Engineer: The binder covers a largely helical surface, edged by strands and loops, on a bacterial GntR family transcriptional regulator.

The target sequence is MNIVVSNTSGVPIYEQIAKAIKNEILSGDLKENSALPSIRSLASELRVSVITTKRAYEELERDGFIYTLPGKGSYVAEQNKELLMEEKLREIEEKLGEAIDIANSIGLNFEELVGMLKTLKEL

The starting minibinder, 69 residues long, is SLLEKAKALFEALGDEDNVEFLDDGVILYYIGEEIPMTLEETVADFRRAFAENPEYFQSQEKVEEALNQ

Predicted structure:
């Protein structure tokens, strides 16, 4: 599992872990019913606390992205199509907001940004 | 003691319902899963967790006091 976490992003590390796992599930890199690493194993791999990693798994389970079988571990949950669509739309909005912020910081106007989007869509 | 320090740290976190204290360790619970840790591992884990997510703790002052006992 390829997760990179950062203390400099201003986002709590448990949220970064949860988002990274959620994105791998939504992209299909983590398949339905596949096993996640144990909390201790992932905490060791990422060099983060067990408490932080447990918090990330709790968030993922609460949001319906994973399920846990006592004594066996945590697994990728079945995603319904409405939830998948909703999460993908949120991801699109987030990335567009980031692009808008960068554009504002360099004085790129709205028309120029739309032009960039049209060009990217054709690739 | 390390046990008293671990108890204070879980109290400062505000998550005392998901831990069982042993003489020389803890068992942290996650949805019927058990995560055993020694007292030394527990304190080190809290130092790391506080550095990672200070806002997760109900009282940062109590965490600092417990870690410096």
């Amino acid at each position: 599992m390829n997760i990179v976490v950062s203390n400099t992003s201003g986002v709590p590390i448990y949220e970064q872990i949860a988002k990274a796992i959620k994105n791998e599930i939504l992209s299909g890199d983590l398949k339905e019913n596949s096993a996640l690493p144990s909390i201790r194993s992932l905490a060791s791999e990422l060099r983060v606390s067990v408490i932080t990693t447990k918090r990330a798994y709790e968030e993922l389970e609460r949001d319906g992205f994973i399920y846990t079988l006592p004594g066996k571990g945590s697994y990728v949950a079945e995603q319904n199509k409405e939830l998948l669509m909703e999460e993908k739309l949120r991801e699109i909005e987030e990335k567009l907001g980031e692009a808008i912020d960068i554009a504002n910081s360099i004085g790129l106007n709205f028309e120029e940004l739309v032009g960039m989007l049209k060009t990217l869509k054709e690739l | 003691s390390l046990l008293e320090k671990a108890k204070a740290l879980f109290e400062a976190l505000g998550d005392e319902d998901n831990v069982e204290f042993l003489d020389d360790g803890v068992i942290l619970y996650y949805i019927g899963e058990e995560i055993p840790m020694t007292l030394e591992e527990t304190v080190a884990d809290f130092r790391r967790a506080f550095a990672e997510n200070p806002e997760y703790f109900q009282s940062q002052e109590k965490v600092e006091e417990a870690l410096n006992q």

Analyst: Nothing here is measured; the structures and every effect on binding are model predictions. Each mutant of the binder is compared with the parent sequence, the best design so far.

Engineer: Binder E52 lies against target I13 and V48 and hydrogen-bonds to S49 and T52. Rank E52S against the parent sequence: which binds more strongly?

Analyst: The parent sequence is predicted to. Serine keeps only the I13 contact, probably being too short to reach the hydrogen-bond partners.

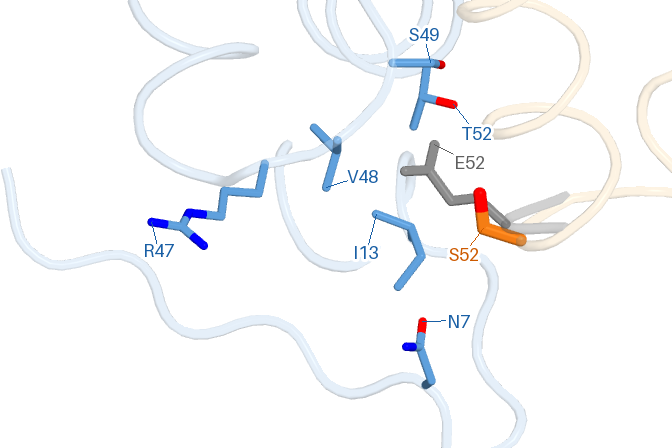
E52S, with the old side chain gray, the new one orange, and target residues including I13, S49 and T52 blue. These views use one predicted model apiece and draw its polar contacts as dashes; the text counts only contacts that most of the models share.

Engineer: Binder R48, in the second helix, rests on target V48 and S49. Is R48W an improvement?

Analyst: No, a predicted step backward. Tryptophan touches the same residues, so the contacts leave the loss unexplained.

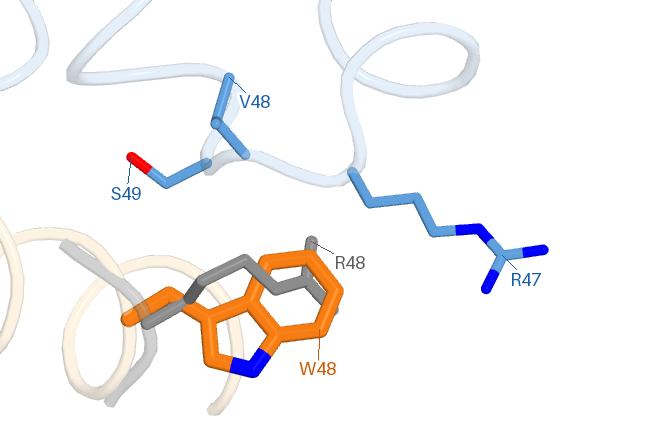
R48W beside target R47, V48 and S49.

Engineer: Binder F46 contacts target I51. True or false: F46Y weakens binding.

Analyst: True, predicted binding becomes far weaker. Tyrosine still meets I51, but its added hydroxyl may be costly to bury in nonpolar surroundings.

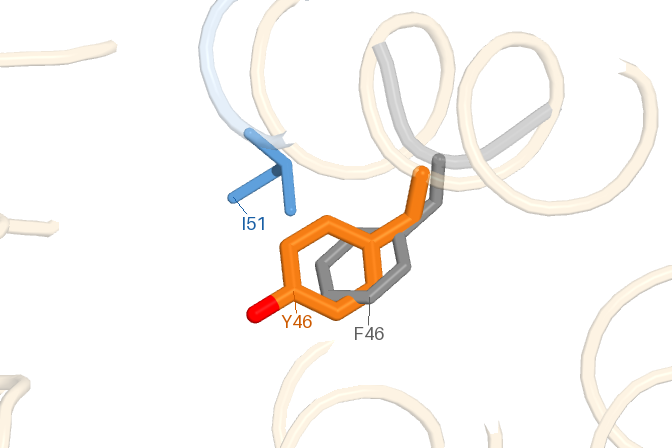
F46Y beside target I51.

Engineer: Binder E41 only grazes target R40. Which ranks higher, E41K or the parent sequence?

Analyst: The parent sequence has the stronger modelled binding. Lysine makes no lasting target contact, and reversing the charge near R40 plausibly replaces attraction with repulsion.

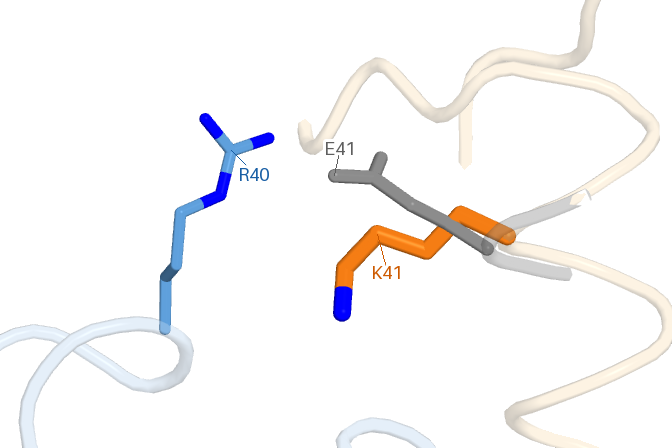
E41K beside target R40.

Engineer: Binder Y30, on the second strand, touches target I39, K54, Y57, E58 and T68, and hydrogen-bonds to E61 and the Y57 backbone. Does Y30V improve on that?

Analyst: No, it is predicted to be worse. Valine keeps only I39 and K54. Binder G32 gains a backbone hydrogen bond with target G71 and binder E33 meets I39, apparently too little to replace the ring and hydroxyl.

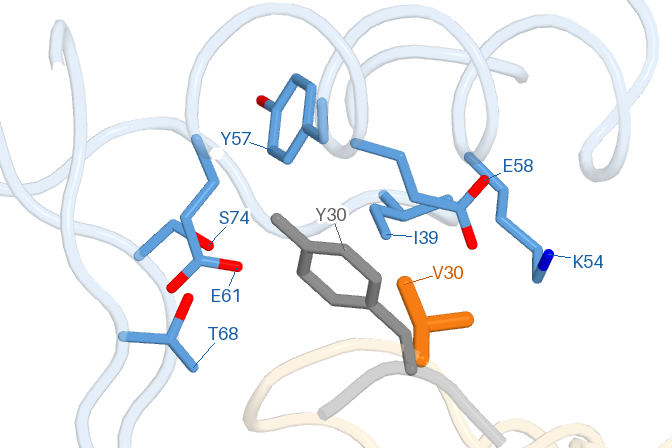
Y30V among target I39, K54, Y57 and E61.

Engineer: True or false: Y30L, replacing that same widely connected tyrosine, weakens binding.

Analyst: True, and the predicted loss is large. This mutant has no reliable placement on the target, suggesting that hydrophobicity alone cannot stand in for tyrosine.

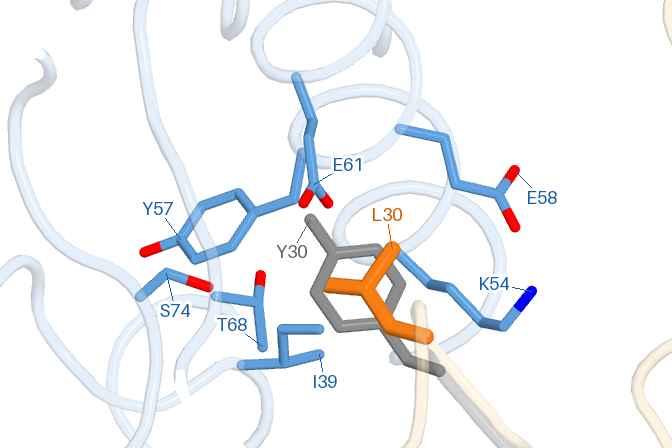
Y30L with target I39, K54, Y57 and E61.

Engineer: Binder E55, in a loop, just brushes target P12. Which binds more strongly, E55Q or the parent sequence?

Analyst: The parent sequence, by prediction. Glutamine has no stable target contact. Its shape is similar, so the lost charge may matter, though the contacts do not show how.

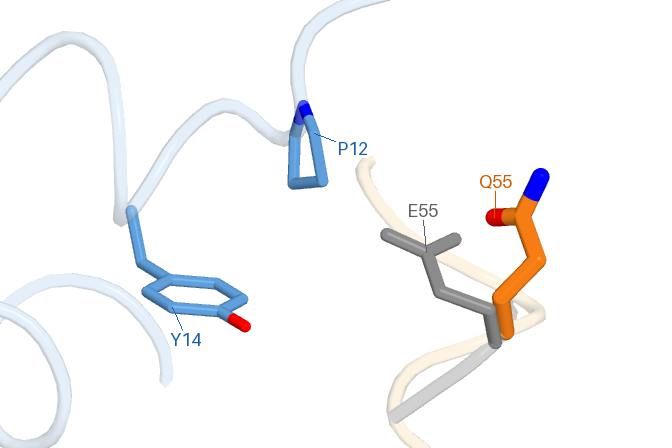
E55Q near target P12 and Y14.

Engineer: Binder D45 sits against target S49 and V50 and hydrogen-bonds to the backbone of V50 and I51. Is D45Y an improvement?

Analyst: No, a large step backward in the predictions, with no trustworthy bound arrangement. A bulky ring probably cannot fit where the small carboxylate meets the backbone.

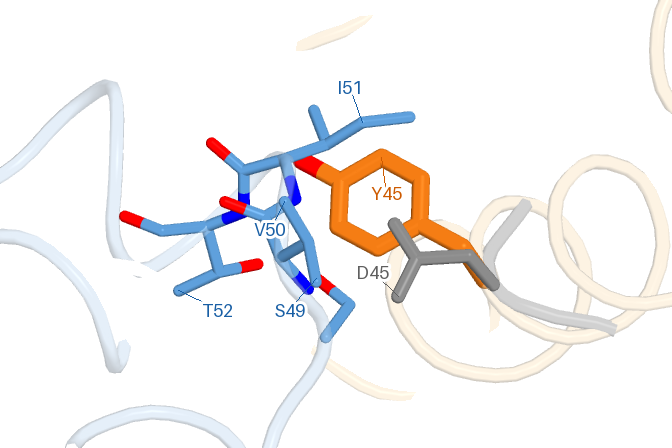
D45Y laid onto the parent sequence's pose, by target S49, V50 and I51.

Engineer: True or false: E41W, at the glutamate that skims target R40, weakens binding.

Analyst: True, computed binding is far weaker, and the mutant's placement is uncertain. Like lysine, tryptophan removes a negative charge near R40, and its bulk may also crowd the interface.

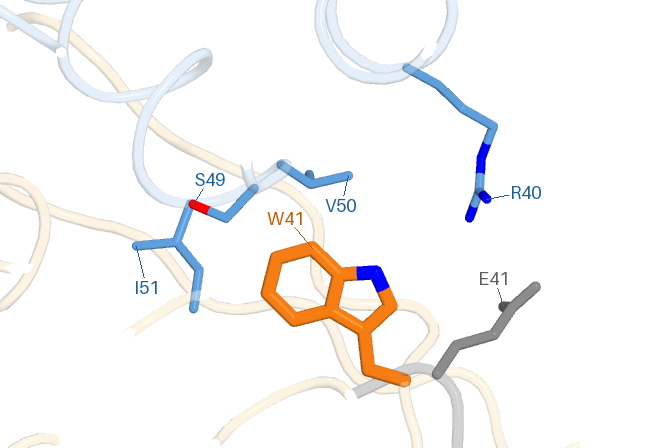
E41W laid onto the parent sequence's pose, by target R40, S49 and V50.

Engineer: Binder Y30 spans the target patch from I39 to E61 and T68. How does Y30K rank against the parent sequence?

Analyst: The parent sequence is expected to bind more strongly. Lysine lies along target Y57 and E58 and hydrogen-bonds to T68 and S74, but gives up I39 and K54. As with valine and leucine, the tyrosine ring seems to be missed.

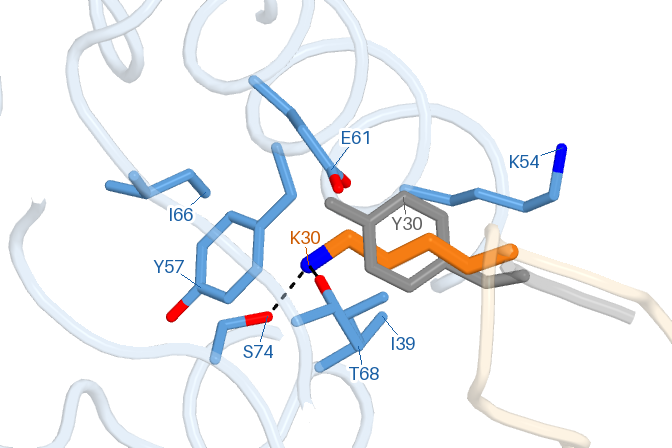
Y30K among target Y57, T68 and S74.

Engineer: Is E52F, replacing the glutamate that bonds to target S49 and T52, an improvement?

Analyst: No, predicted binding falls. Phenylalanine reaches target N7 and I13 but makes no hydrogen bonds. Both a small and a large replacement lose those bonds, suggesting they matter more than bulk.

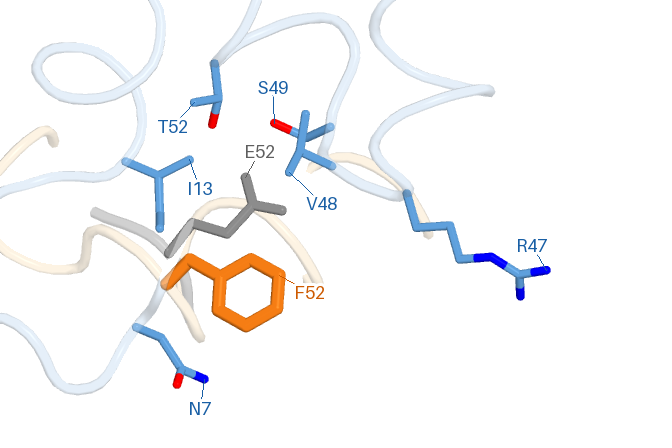
E52F among target N7, I13, S49 and T52.

Engineer: True or false: D45N, at the aspartate holding the backbone of target V50 and I51, weakens binding.

Analyst: True, it is predicted to be far weaker, with no dependable pose. Asparagine is nearly the same size, so bulk cannot explain both losses here. Those target residues begin a helix, where exposed backbone NH groups likely favor a negative carboxylate.

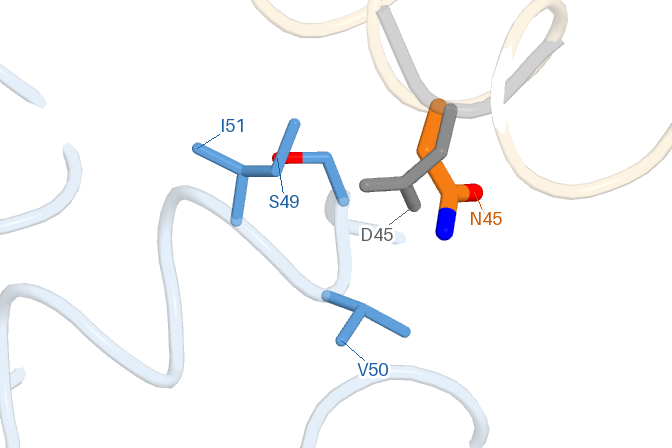
D45N laid onto the parent sequence's pose, by target S49, V50 and I51.

Engineer: Binder G32, in a loop, scarcely meets target P70. Which is stronger, G32I or the parent sequence?

Analyst: The parent sequence, by a wide predicted margin. The mutant finds no convincing placement. The loop may need glycine's flexibility, or lack room for a branched side chain.

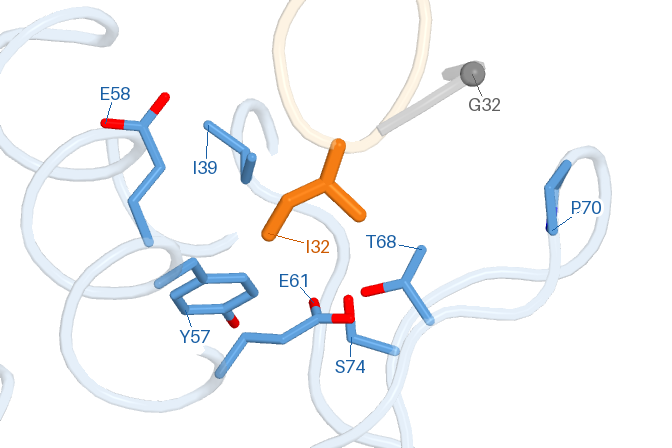
G32I laid onto the parent sequence's pose, by target I39, T68 and P70.

Engineer: Does E55H, at the glutamate on the fringe of target P12, improve binding?

Analyst: No, it is a modelled step backward. Histidine holds no consistent contact either. Both changes here remove a negative charge, hinting at a longer-range electrostatic role.

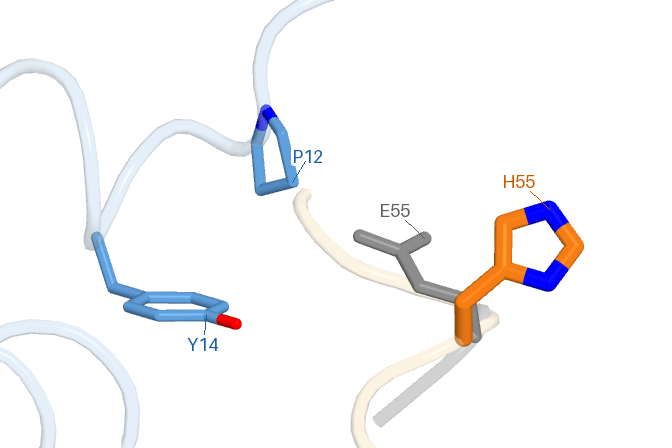
E55H near target P12 and Y14.

Engineer: Binder I31, in the loop after Y30, touches target E61 and T68. True or false: I31F weakens binding.

Analyst: False, predicted binding strengthens, and this mutant becomes the parent sequence. Phenylalanine contacts target I39, K54, Y57, E58 and E61, much of the patch binder Y30 held, while Y30 shifts to target V50. Binder G32 gains a backbone hydrogen bond with target G71, and binder L13 reaches target I51. The gain probably reflects this wider rearrangement as well as the ring itself.

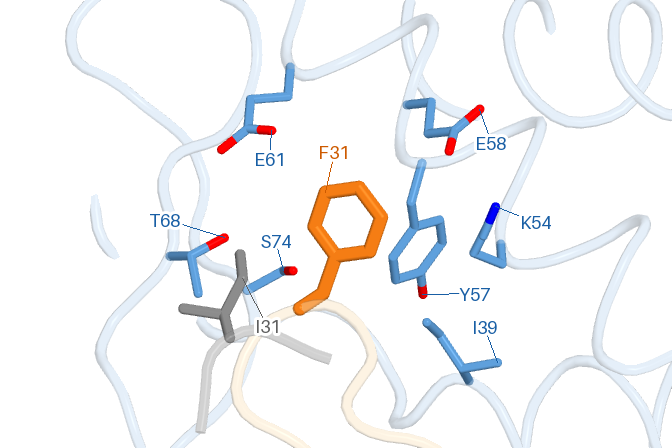
I31F, with the old binder laid onto the new pose, among target I39, K54, Y57, E58 and E61.

Engineer: Binder F31 now fills that patch around target I39 and Y57. Rank F31N against the new parent sequence.

Analyst: The parent sequence is predicted to bind more strongly, so F31 stays. Asparagine hydrogen-bonds to target E61 and touches T68, but binder Y30 slips back and the G32 and L13 contacts vanish. Binder D15 also sits near the like-charged target E58. A small polar group apparently cannot sustain the new arrangement.

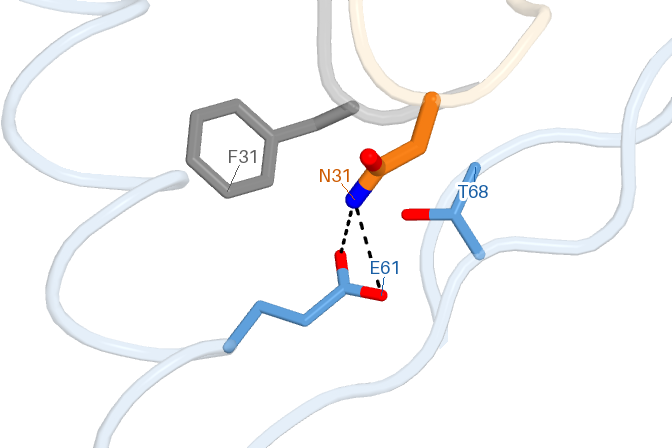
F31N, with the old binder laid onto the new pose, by target E61 and T68.

Engineer: Binder A49 nestles against target I51. Is A49V an improvement?

Analyst: No, a computed step backward. Valine still touches I51, and binder I35 and M37 meet target V50. However, binder L13 loses I51, D45 stops resting on V50, and P36 loses its backbone hydrogen bond to target R40. The extra bulk may nudge the partners out of alignment.

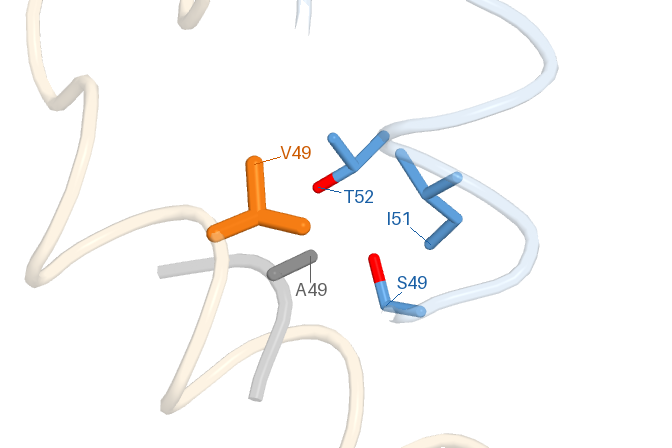
A49V beside target S49, I51 and T52.

Engineer: Binder N53, just past the second helix, touches target Y14 and hydrogen-bonds to T52. True or false: N53D weakens binding.

Analyst: False, it is predicted to bind more strongly, and the change is kept. Aspartate stays against Y14 and trades the T52 bond for a salt bridge with target R55, the likely source of the gain.

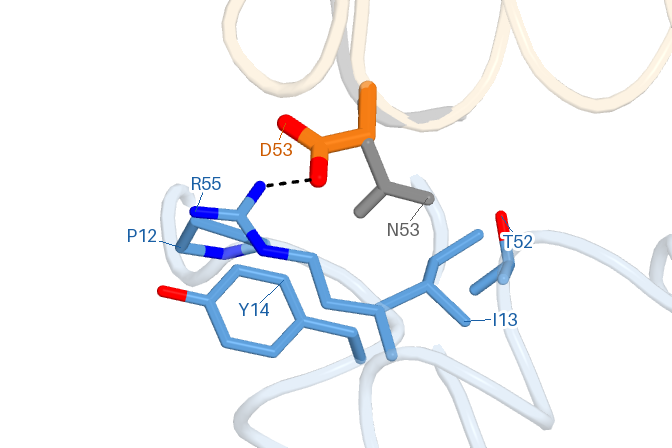
N53D among target Y14, T52 and R55.

Engineer: Which design is best overall?

Analyst: I31F/N53D, which has a confidently modelled interface and far better predicted binding than the start.

Its sequence is SLLEKAKALFEALGDEDNVEFLDDGVILYYFGEEIPMTLEETVADFRRAFAEDPEYFQSQEKVEEALNQ

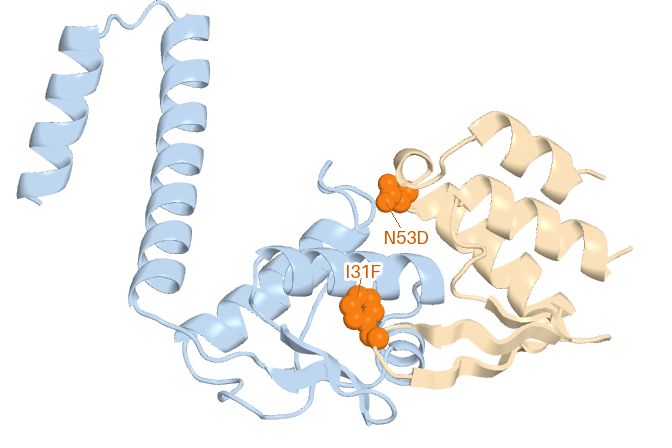
The whole complex, with the target pale blue, the binder pale orange and the I31F/N53D side chains as orange spheres.

Engineer: What does this target want from a binder?

Analyst: The predictions favor an aromatic ring in the patch around target I39, K54 and Y57, best supplied here by binder F31, flanked by Y30 and a glycine at 32. Around target I51 they favor close-fitting nonpolar side chains, namely binder F46 and the small A49.

They also favor well-placed carboxylates on the binder: D45 at the backbone of target V50 and I51, E52 at target S49 and T52, and D53 at target R55. Binder D15 pairs with target K54, though no mutant tests it.

They argue against neutralizing binder D45 or E52, enlarging G32 or A49, adding a hydroxyl to F46, or putting asparagine at 31 or tryptophan at 48. Even the peripheral E41 and E55 are predicted to be best left acidic.